# Nanobody variants against a DUF6504 domain-containing protein

Target, a DUF6504 domain-containing protein from candidate-phyla bacteria: MDKKEKFVSESITPVTGTFDTGAMARGEPGLPAQFVWRETKYSVTKILDKWKESSPCKSGGKEKYVRKHWYKIETKSGEIMNIYFERKSLPRGQRKIRWWLYSIIEE

Starting nanobody: QVQLQESGGGLVQAGGSLRLSCAASGSVTILDIMGWYRQAPGKQRELVAVIQGGKTGYADSVKGRFTISRDNAKNTVYLQMDSLRPEDTAVYYCNALQFGGDQWEYWGQGTQVTVSS

The predicted pose of the binder on its target:
């Protein structure tokens, strides 16, 4: 049975109150147990894999890195998704944060 | 935009207590997660405590000694620090995450906590 990855690359909205505060206490982003994508609420039942991605330095100086914290998850309705968290620093110390649905693994 | 202002830092003897406060101002936007981080000289900033509604998380090094709480009416988060140790000496930073509407991370300017032996 071949798996097919369907690329999405759209933001998701964490459901308030569902973040993993224990994981945050260990220095992780705190994966939300529930999130909304395209007006549908999804519930995470398993974390199948997690890893970190760092961007290389582009100019040789200390530049902002796009750091992505990746999770492969299984949802309650059976979807397998690759999602990630990123934090972007903007001028004047502003920080934008975002959870993304990168892809869905289909059978 | 949201501004975070810490207070309550200072010098205290080992075994003593301090209560930090962080007031959020500038916006009526709901802050989903608030927390406290600390950074000692020469070390990386680390999470101390986090609160989301009534659900909390604590770094192992402070569990049982520190208590985070939040007063939504005052838009204020607190860190009660008991049984302080010299190793708790650091600048303590308030942090807040907003995920409703625009998605932002906010930091306070920090407050110094110094624990003498």
């Amino acid at each position: 049975m071949d798996k097919k990855e369907k690329f999405v690359s759209e933001s998701i909205t964490p459901v308030t109150g569902t973040f993993d505060t224990g994981a945050m206490a260990r220095g992780e982003p705190g994966l939300p147990a529930q999130f909304v994508w395209r007006e549908t609420k999804y519930s995470v039942t398993k974390i199948l894999d997690k890893w970190k991605e760092s961007s290389p330095c582009k100019s040789g100086g200390k530049e902002k890195y796009v750091r992505k914290h990746w999770y492969k998850i299984e949802t309650k309705s059976g979807e397998i998704m690759n999602i990630y968290f990123e934090r972007k620093s903007l001028p004047r110390g502003q920080r934008k944060i975002r959870w993304w649905l990168y892809s869905i693994i289909e059978e | 935009q949201v501004q975070l202002q810490e207070s309550g830092g200072g010098l205290v003897q080992a075994g003593g207590s301090l209560r930090l406060s962080c007031a959020a101002s500038g916006s009526v936007t709901i802050l989903d997660i608030m927390g406290w981080y600390r950074q000692a000289p020469g070390k990386q900033r680390e999470l101390v405590a986090v609160i989301q509604g009534g659900k909390t998380g604590y770094a192992d090094s402070v569990k049982g000694r520190f208590t985070i709480s939040r007063d939504n009416a005052k838009n204020t988060v607190y860190l009660q620090m008991d049984s302080l140790r010299p190793e708790d000496t650091a600048v303590y930073y308030c942090n807040a995450l907003q995920f409703g509407g625009d998605q932002w991370e906010y930091w306070g300017q920090g407050t110094q906590v110094t624990v003498s032996s």

The site on the target comprised loop residues I12–P14 and T16–F19, helical residues T21, M24 and A25, and strand residues R87 and R95–W99. The nanobody's CDR1 and CDR2 faced the loop and helix, while CDR3 lay mainly along the strands. Numbering is sequential along each chain. All structures, and all gains, losses and ties, were computational estimates rather than measurements. Each mutant was made from and compared with the best design so far, the incumbent.

## CDR3 and CDR2 across the site

Mutant W104→R was predicted to behave as a binder equivalent to the incumbent. The CDR3 tryptophan had packed against target L90, Q94, R95 and K96, whereas arginine retained only L90. The broad aromatic contact therefore seemed dispensable.

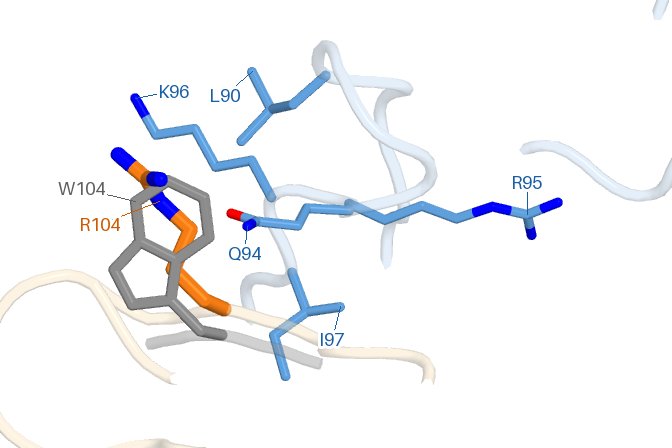
W104→R beside target L90 and Q94–I97, with the old side chain in gray, the new one in orange and target residues in blue. The close-ups each come from a single predicted structure, whose polar contacts are dashed; the text follows the consensus of the predictions, so the two can differ.

In comparison to the incumbent, the binder carrying T56→V showed no appreciable change in predicted affinity. This CDR2 position hydrogen-bonded to target T21 through its backbone, so the bond survived removal of the threonine hydroxyl. Neighbouring binder K55 stopped packing on T21, at no evident cost.

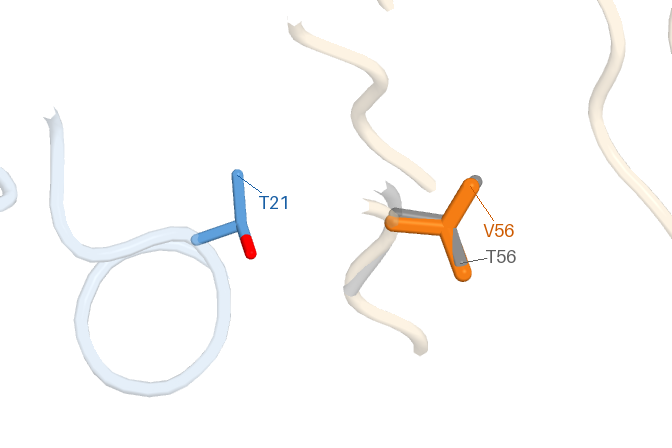
T56→V beside target T21.

With Q103→I in CDR3, predicted affinity held. Isoleucine kept glutamine's backbone hydrogen bond and packing with target I97, and also reached P14. Binder F99, however, exchanged target P14 and I97 for T16, suggesting that hydrophobic contact had been redistributed rather than added.

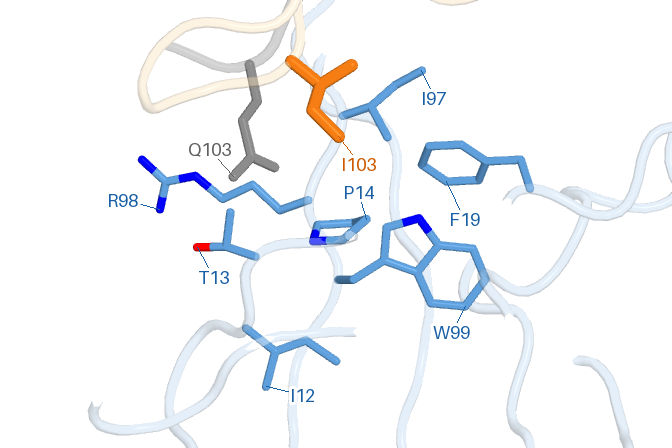
Q103→I near target P14, F19 and I97.

After Q52→E, the modelled complex stayed about as strong as before. The CDR2 glutamine had hydrogen-bonded to the backbone of target G17, T18 and F19 and packed on G17 and F19. Glutamate, similar in length but charged, kept all of this except the bond to T18.

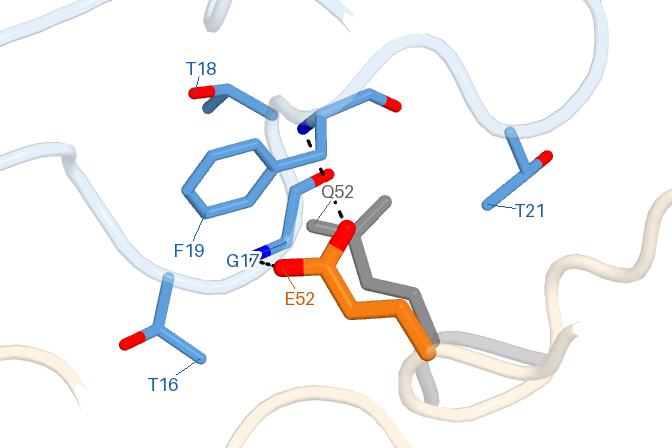
Q52→E against target T16–F19 and T21.

Mutant E105→S behaved as a severely compromised binder in the prediction. The CDR3 glutamate had packed against target R87 and R95 and formed salt bridges with both. Small, neutral serine kept only the backbone hydrogen bond to R95, and the lost charge pairing was the likely cause. New salt bridges from binder D102 to target K96 and R98 did not compensate.

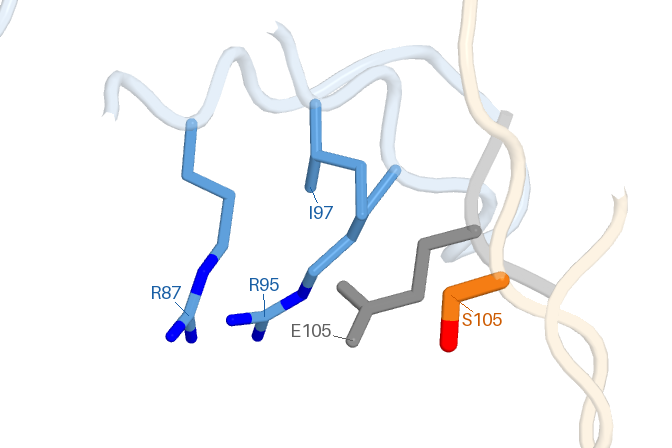
E105→S near target R87, R95 and I97.

## CDR2 at the helix and adjoining loop

Relative to the incumbent, the binder carrying A59→T showed essentially unchanged predicted affinity. Both alanine and threonine only grazed target A25, so the added methyl and hydroxyl groups apparently had little to engage.

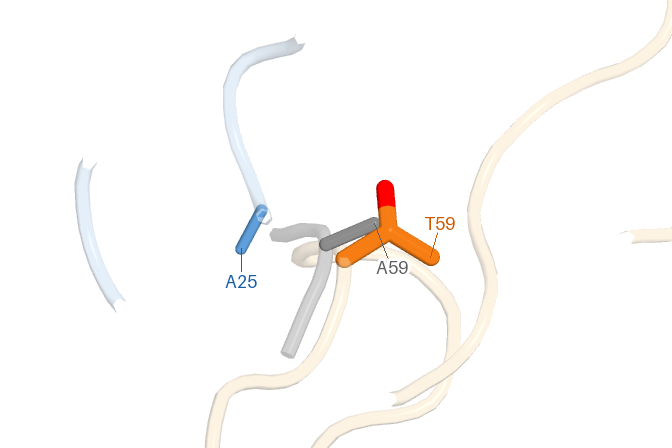
A59→T near target A25.

Computed affinity held after Y58→L. Like the tyrosine before it, leucine made only marginal contact with target A25, and the aromatic ring appeared unnecessary at this edge of the interface.

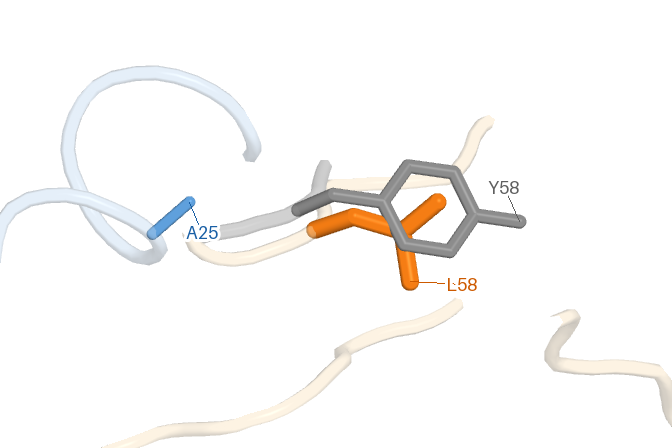
Y58→L near target A25.

Owing to V50→F, the modelled complex weakened sharply. Valine had packed on target T21 and M24, and phenylalanine extended this contact to A25. However, binder K55 lost its hydrogen bond to the target F19 backbone, and binder T56 lost its bond to T21. The ring probably took up too much room for CDR2 to lie close against the target.

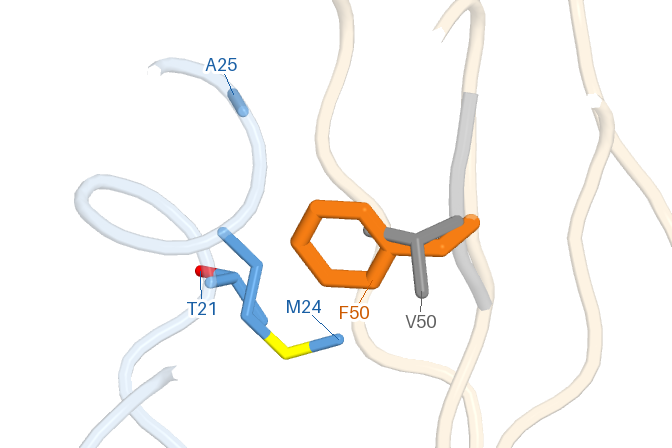
V50→F against target T21, M24 and A25.

Mutant Q52→D was predicted to behave as an improved binder and became the incumbent. Aspartate made the same hydrogen bonds to the target G17–F19 backbone and the same packing on G17 and F19, so the contacts alone did not explain the gain. Nor did charge alone, since glutamate had been neutral in effect. The shorter, less flexible side chain may have fitted the loop better.

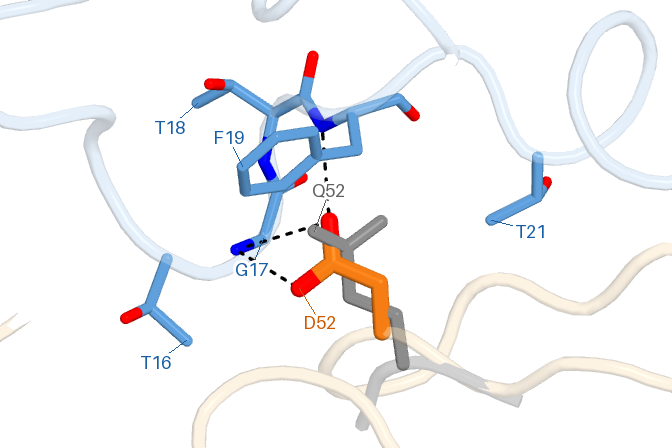
Q52→D against target T16–F19 and T21.

Compared with the new incumbent, a binder carrying both the retained D52 and Y58→L showed no real change in predicted affinity. Tyrosine and leucine again merely brushed target A25, consistent with a peripheral role for this position.

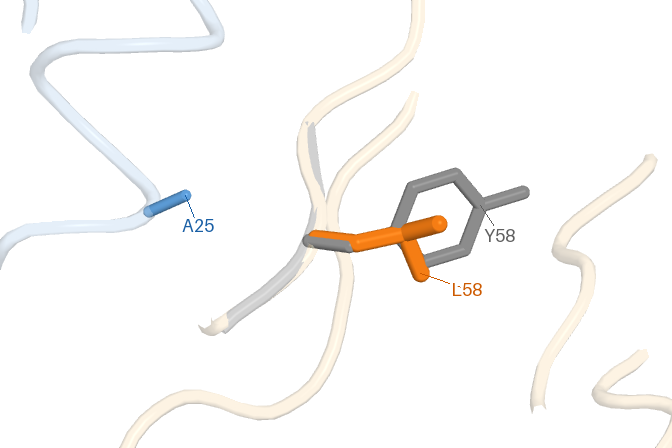
Y58→L near target A25, in the binder carrying D52.

## CDR3 at the strand arginines

As a result of E105→F, predicted affinity decreased steeply. Phenylalanine kept the backbone hydrogen bond to target R95 and packed on R95 and I97, but could not form the salt bridges to R87 and R95. A new bridge from binder D102 to target K96 again failed to make up the loss. Since both a small polar residue and a large aromatic one fared poorly, the negative charge was probably what mattered.

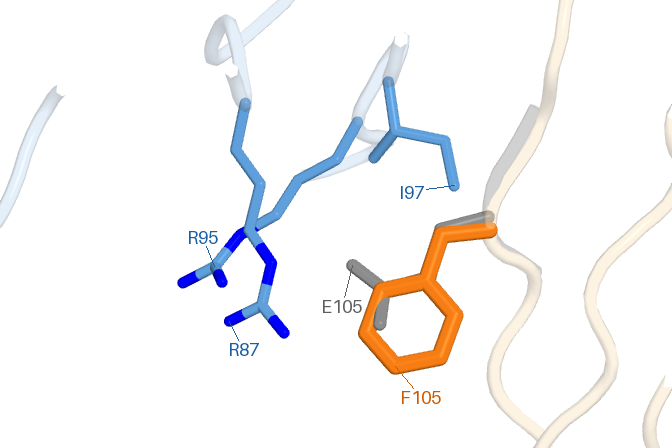
E105→F near target R87, R95 and I97.

## CDR1 and CDR2 along the loop and helix

Owing to I33→P, the modelled complex strengthened, and this mutant became the incumbent. Proline packed on target F19 and M24, as isoleucine had, while adjacent binder D32 went from hydrogen-bonding with target T16 to packing against it. These contacts offered no clear explanation. Proline restricts the backbone and may have held CDR1 in a suitable shape while still presenting a nonpolar surface.

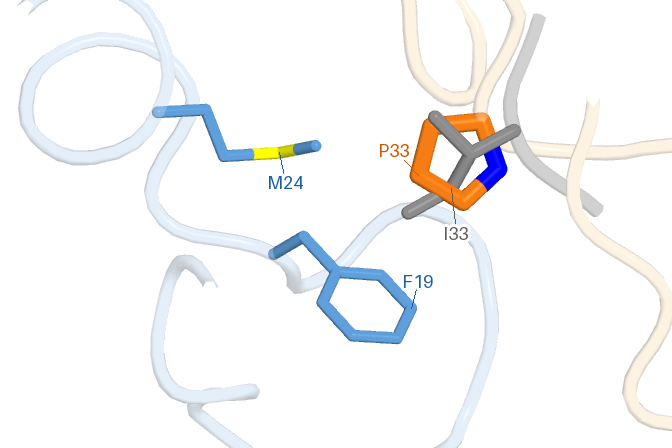
I33→P against target F19 and M24.

Mutant I30→S was computed to bind about as well as the incumbent. Neither residue at this CDR1 position made a persistent contact with the target, which probably explained why a switch from hydrophobic to polar was tolerated.

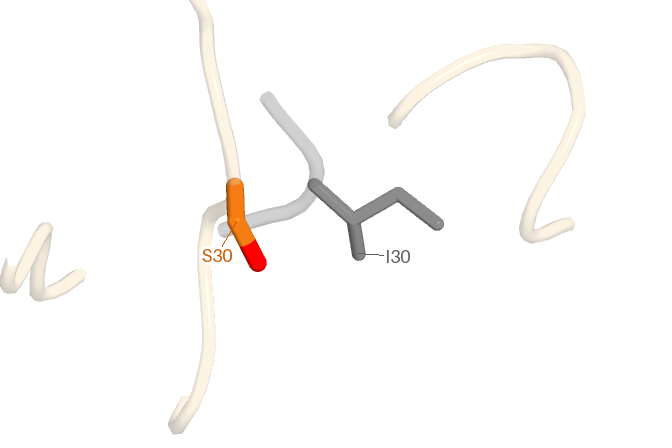
I30→S, with no target residue close enough to be drawn.

Against the incumbent, the binder carrying V28→I showed no notable shift in predicted affinity. This CDR1 position had no stable contact with the target, and lengthening the side chain did not create one.

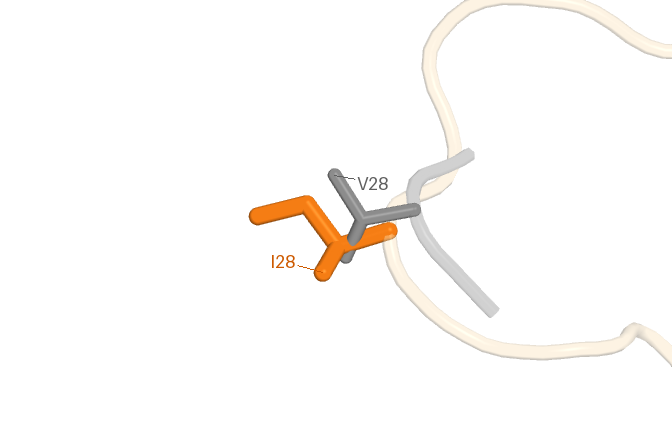
V28→I, with no target residue near enough to appear.

As a result of V50→L, predicted affinity decreased. Like phenylalanine, leucine added target A25 to valine's contacts with T21 and M24. The CDR2 hydrogen bonds survived this time, and binder K55 gained packing on T21. The milder loss with the smaller replacement was consistent with a tight space against the helix that valine already filled.

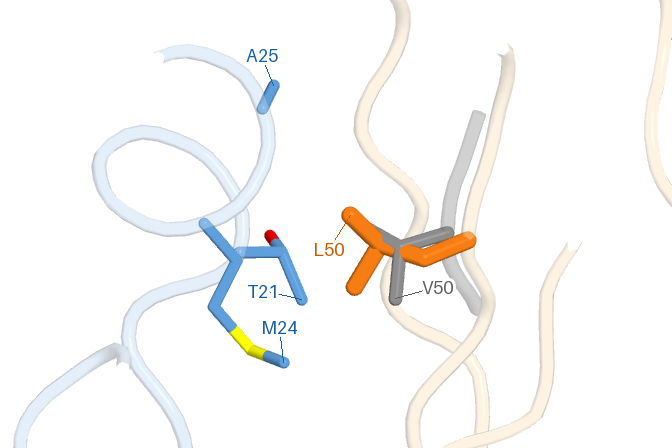
V50→L against target T21, M24 and A25.

With D32→S, the complex was predicted to strengthen, and the mutant became the incumbent. Serine packed on target T16, as aspartate had, and binder I30 now did so too. In CDR3, F99 gained target T13 but lost I97 and W99, D102 gained a backbone hydrogen bond to target R98, and Q103 lost its bond to the target I12 backbone. Removing a charge that had no bonding partner on the target may have let CDR1 settle against the loop, although the wider rearrangement left the cause uncertain.

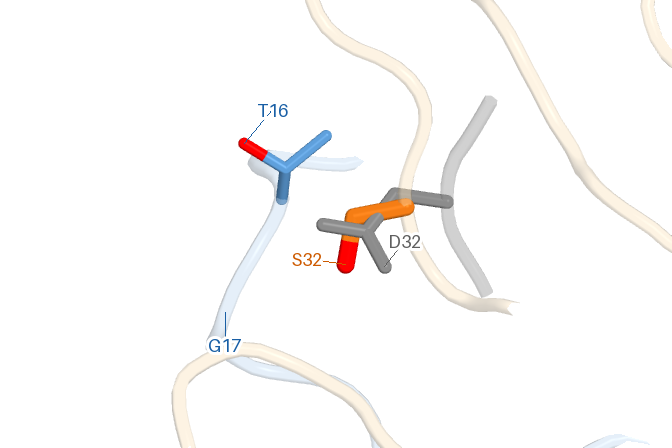
D32→S beside target T16 and G17.

Mutant D52→I was predicted to behave as a much poorer binder. Isoleucine packed on target F19 and T21 but could not make aspartate's hydrogen bonds to the G17–F19 backbone. The nanobody shifted on the target, and binder I30 and S32 lost T16, which binder L31 touched instead. Glutamine, glutamate and aspartate had all bonded to this backbone, suggesting that such bonds anchored CDR2.

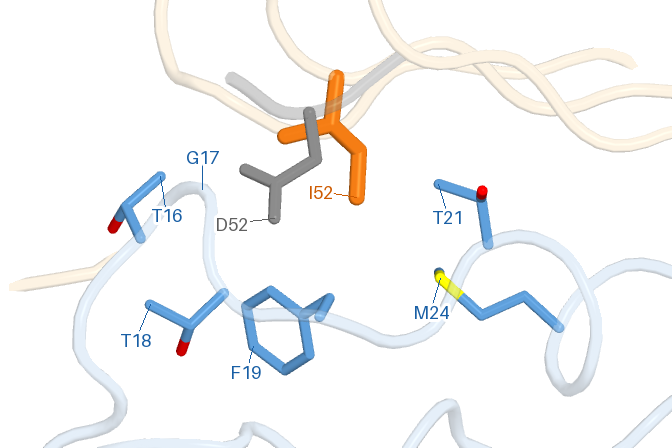
D52→I against target T16–F19, T21 and M24.

## The resulting interface

The best design overall carried Q52→D, I33→P and D32→S. It was predicted to bind far better than the starting nanobody, and its interface was modelled with confidence.

Final nanobody: QVQLQESGGGLVQAGGSLRLSCAASGSVTILSPMGWYRQAPGKQRELVAVIDGGKTGYADSVKGRFTISRDNAKNTVYLQMDSLRPEDTAVYYCNALQFGGDQWEYWGQGTQVTVSS

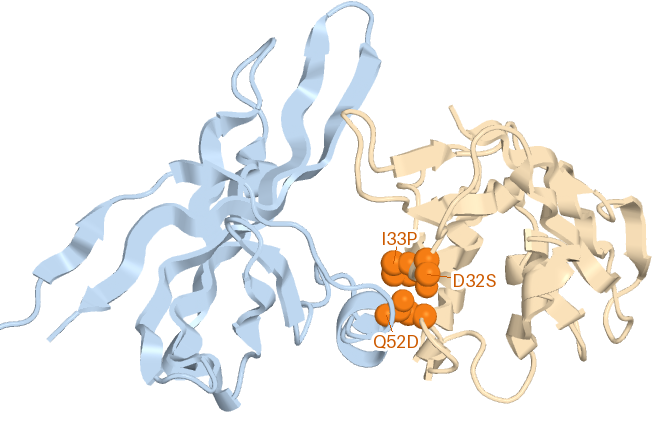
The whole final complex, with the target in pale blue, the binder in pale orange and the side chains that differ from the start as orange spheres.

The predictions favored a polar anchor at each of two binder positions. Position 52 needed a side chain able to hydrogen-bond to the target G17–F19 backbone, with aspartate the best tested. Position 105 appeared to need the negative charge of glutamate, which remained paired with target R87 in the final model. Against target T21 and M24, compact valine was preferred at binder position 50. In CDR1, proline was favored at 33, against target F19 and M24, and small, neutral serine at 32, beside T16.

Binder F99 packed on the target loop, L97 packed on target I97, and D102 paired with target K96 and R98, but these positions were never varied, so their requirements remained untested. Binder positions 28, 30, 56, 58, 59, 103 and 104 tolerated the changes tried without benefit. The predictions argued against a hydrophobic residue at 52, an uncharged one at 105, and added bulk at 50, even when it touched more of the target.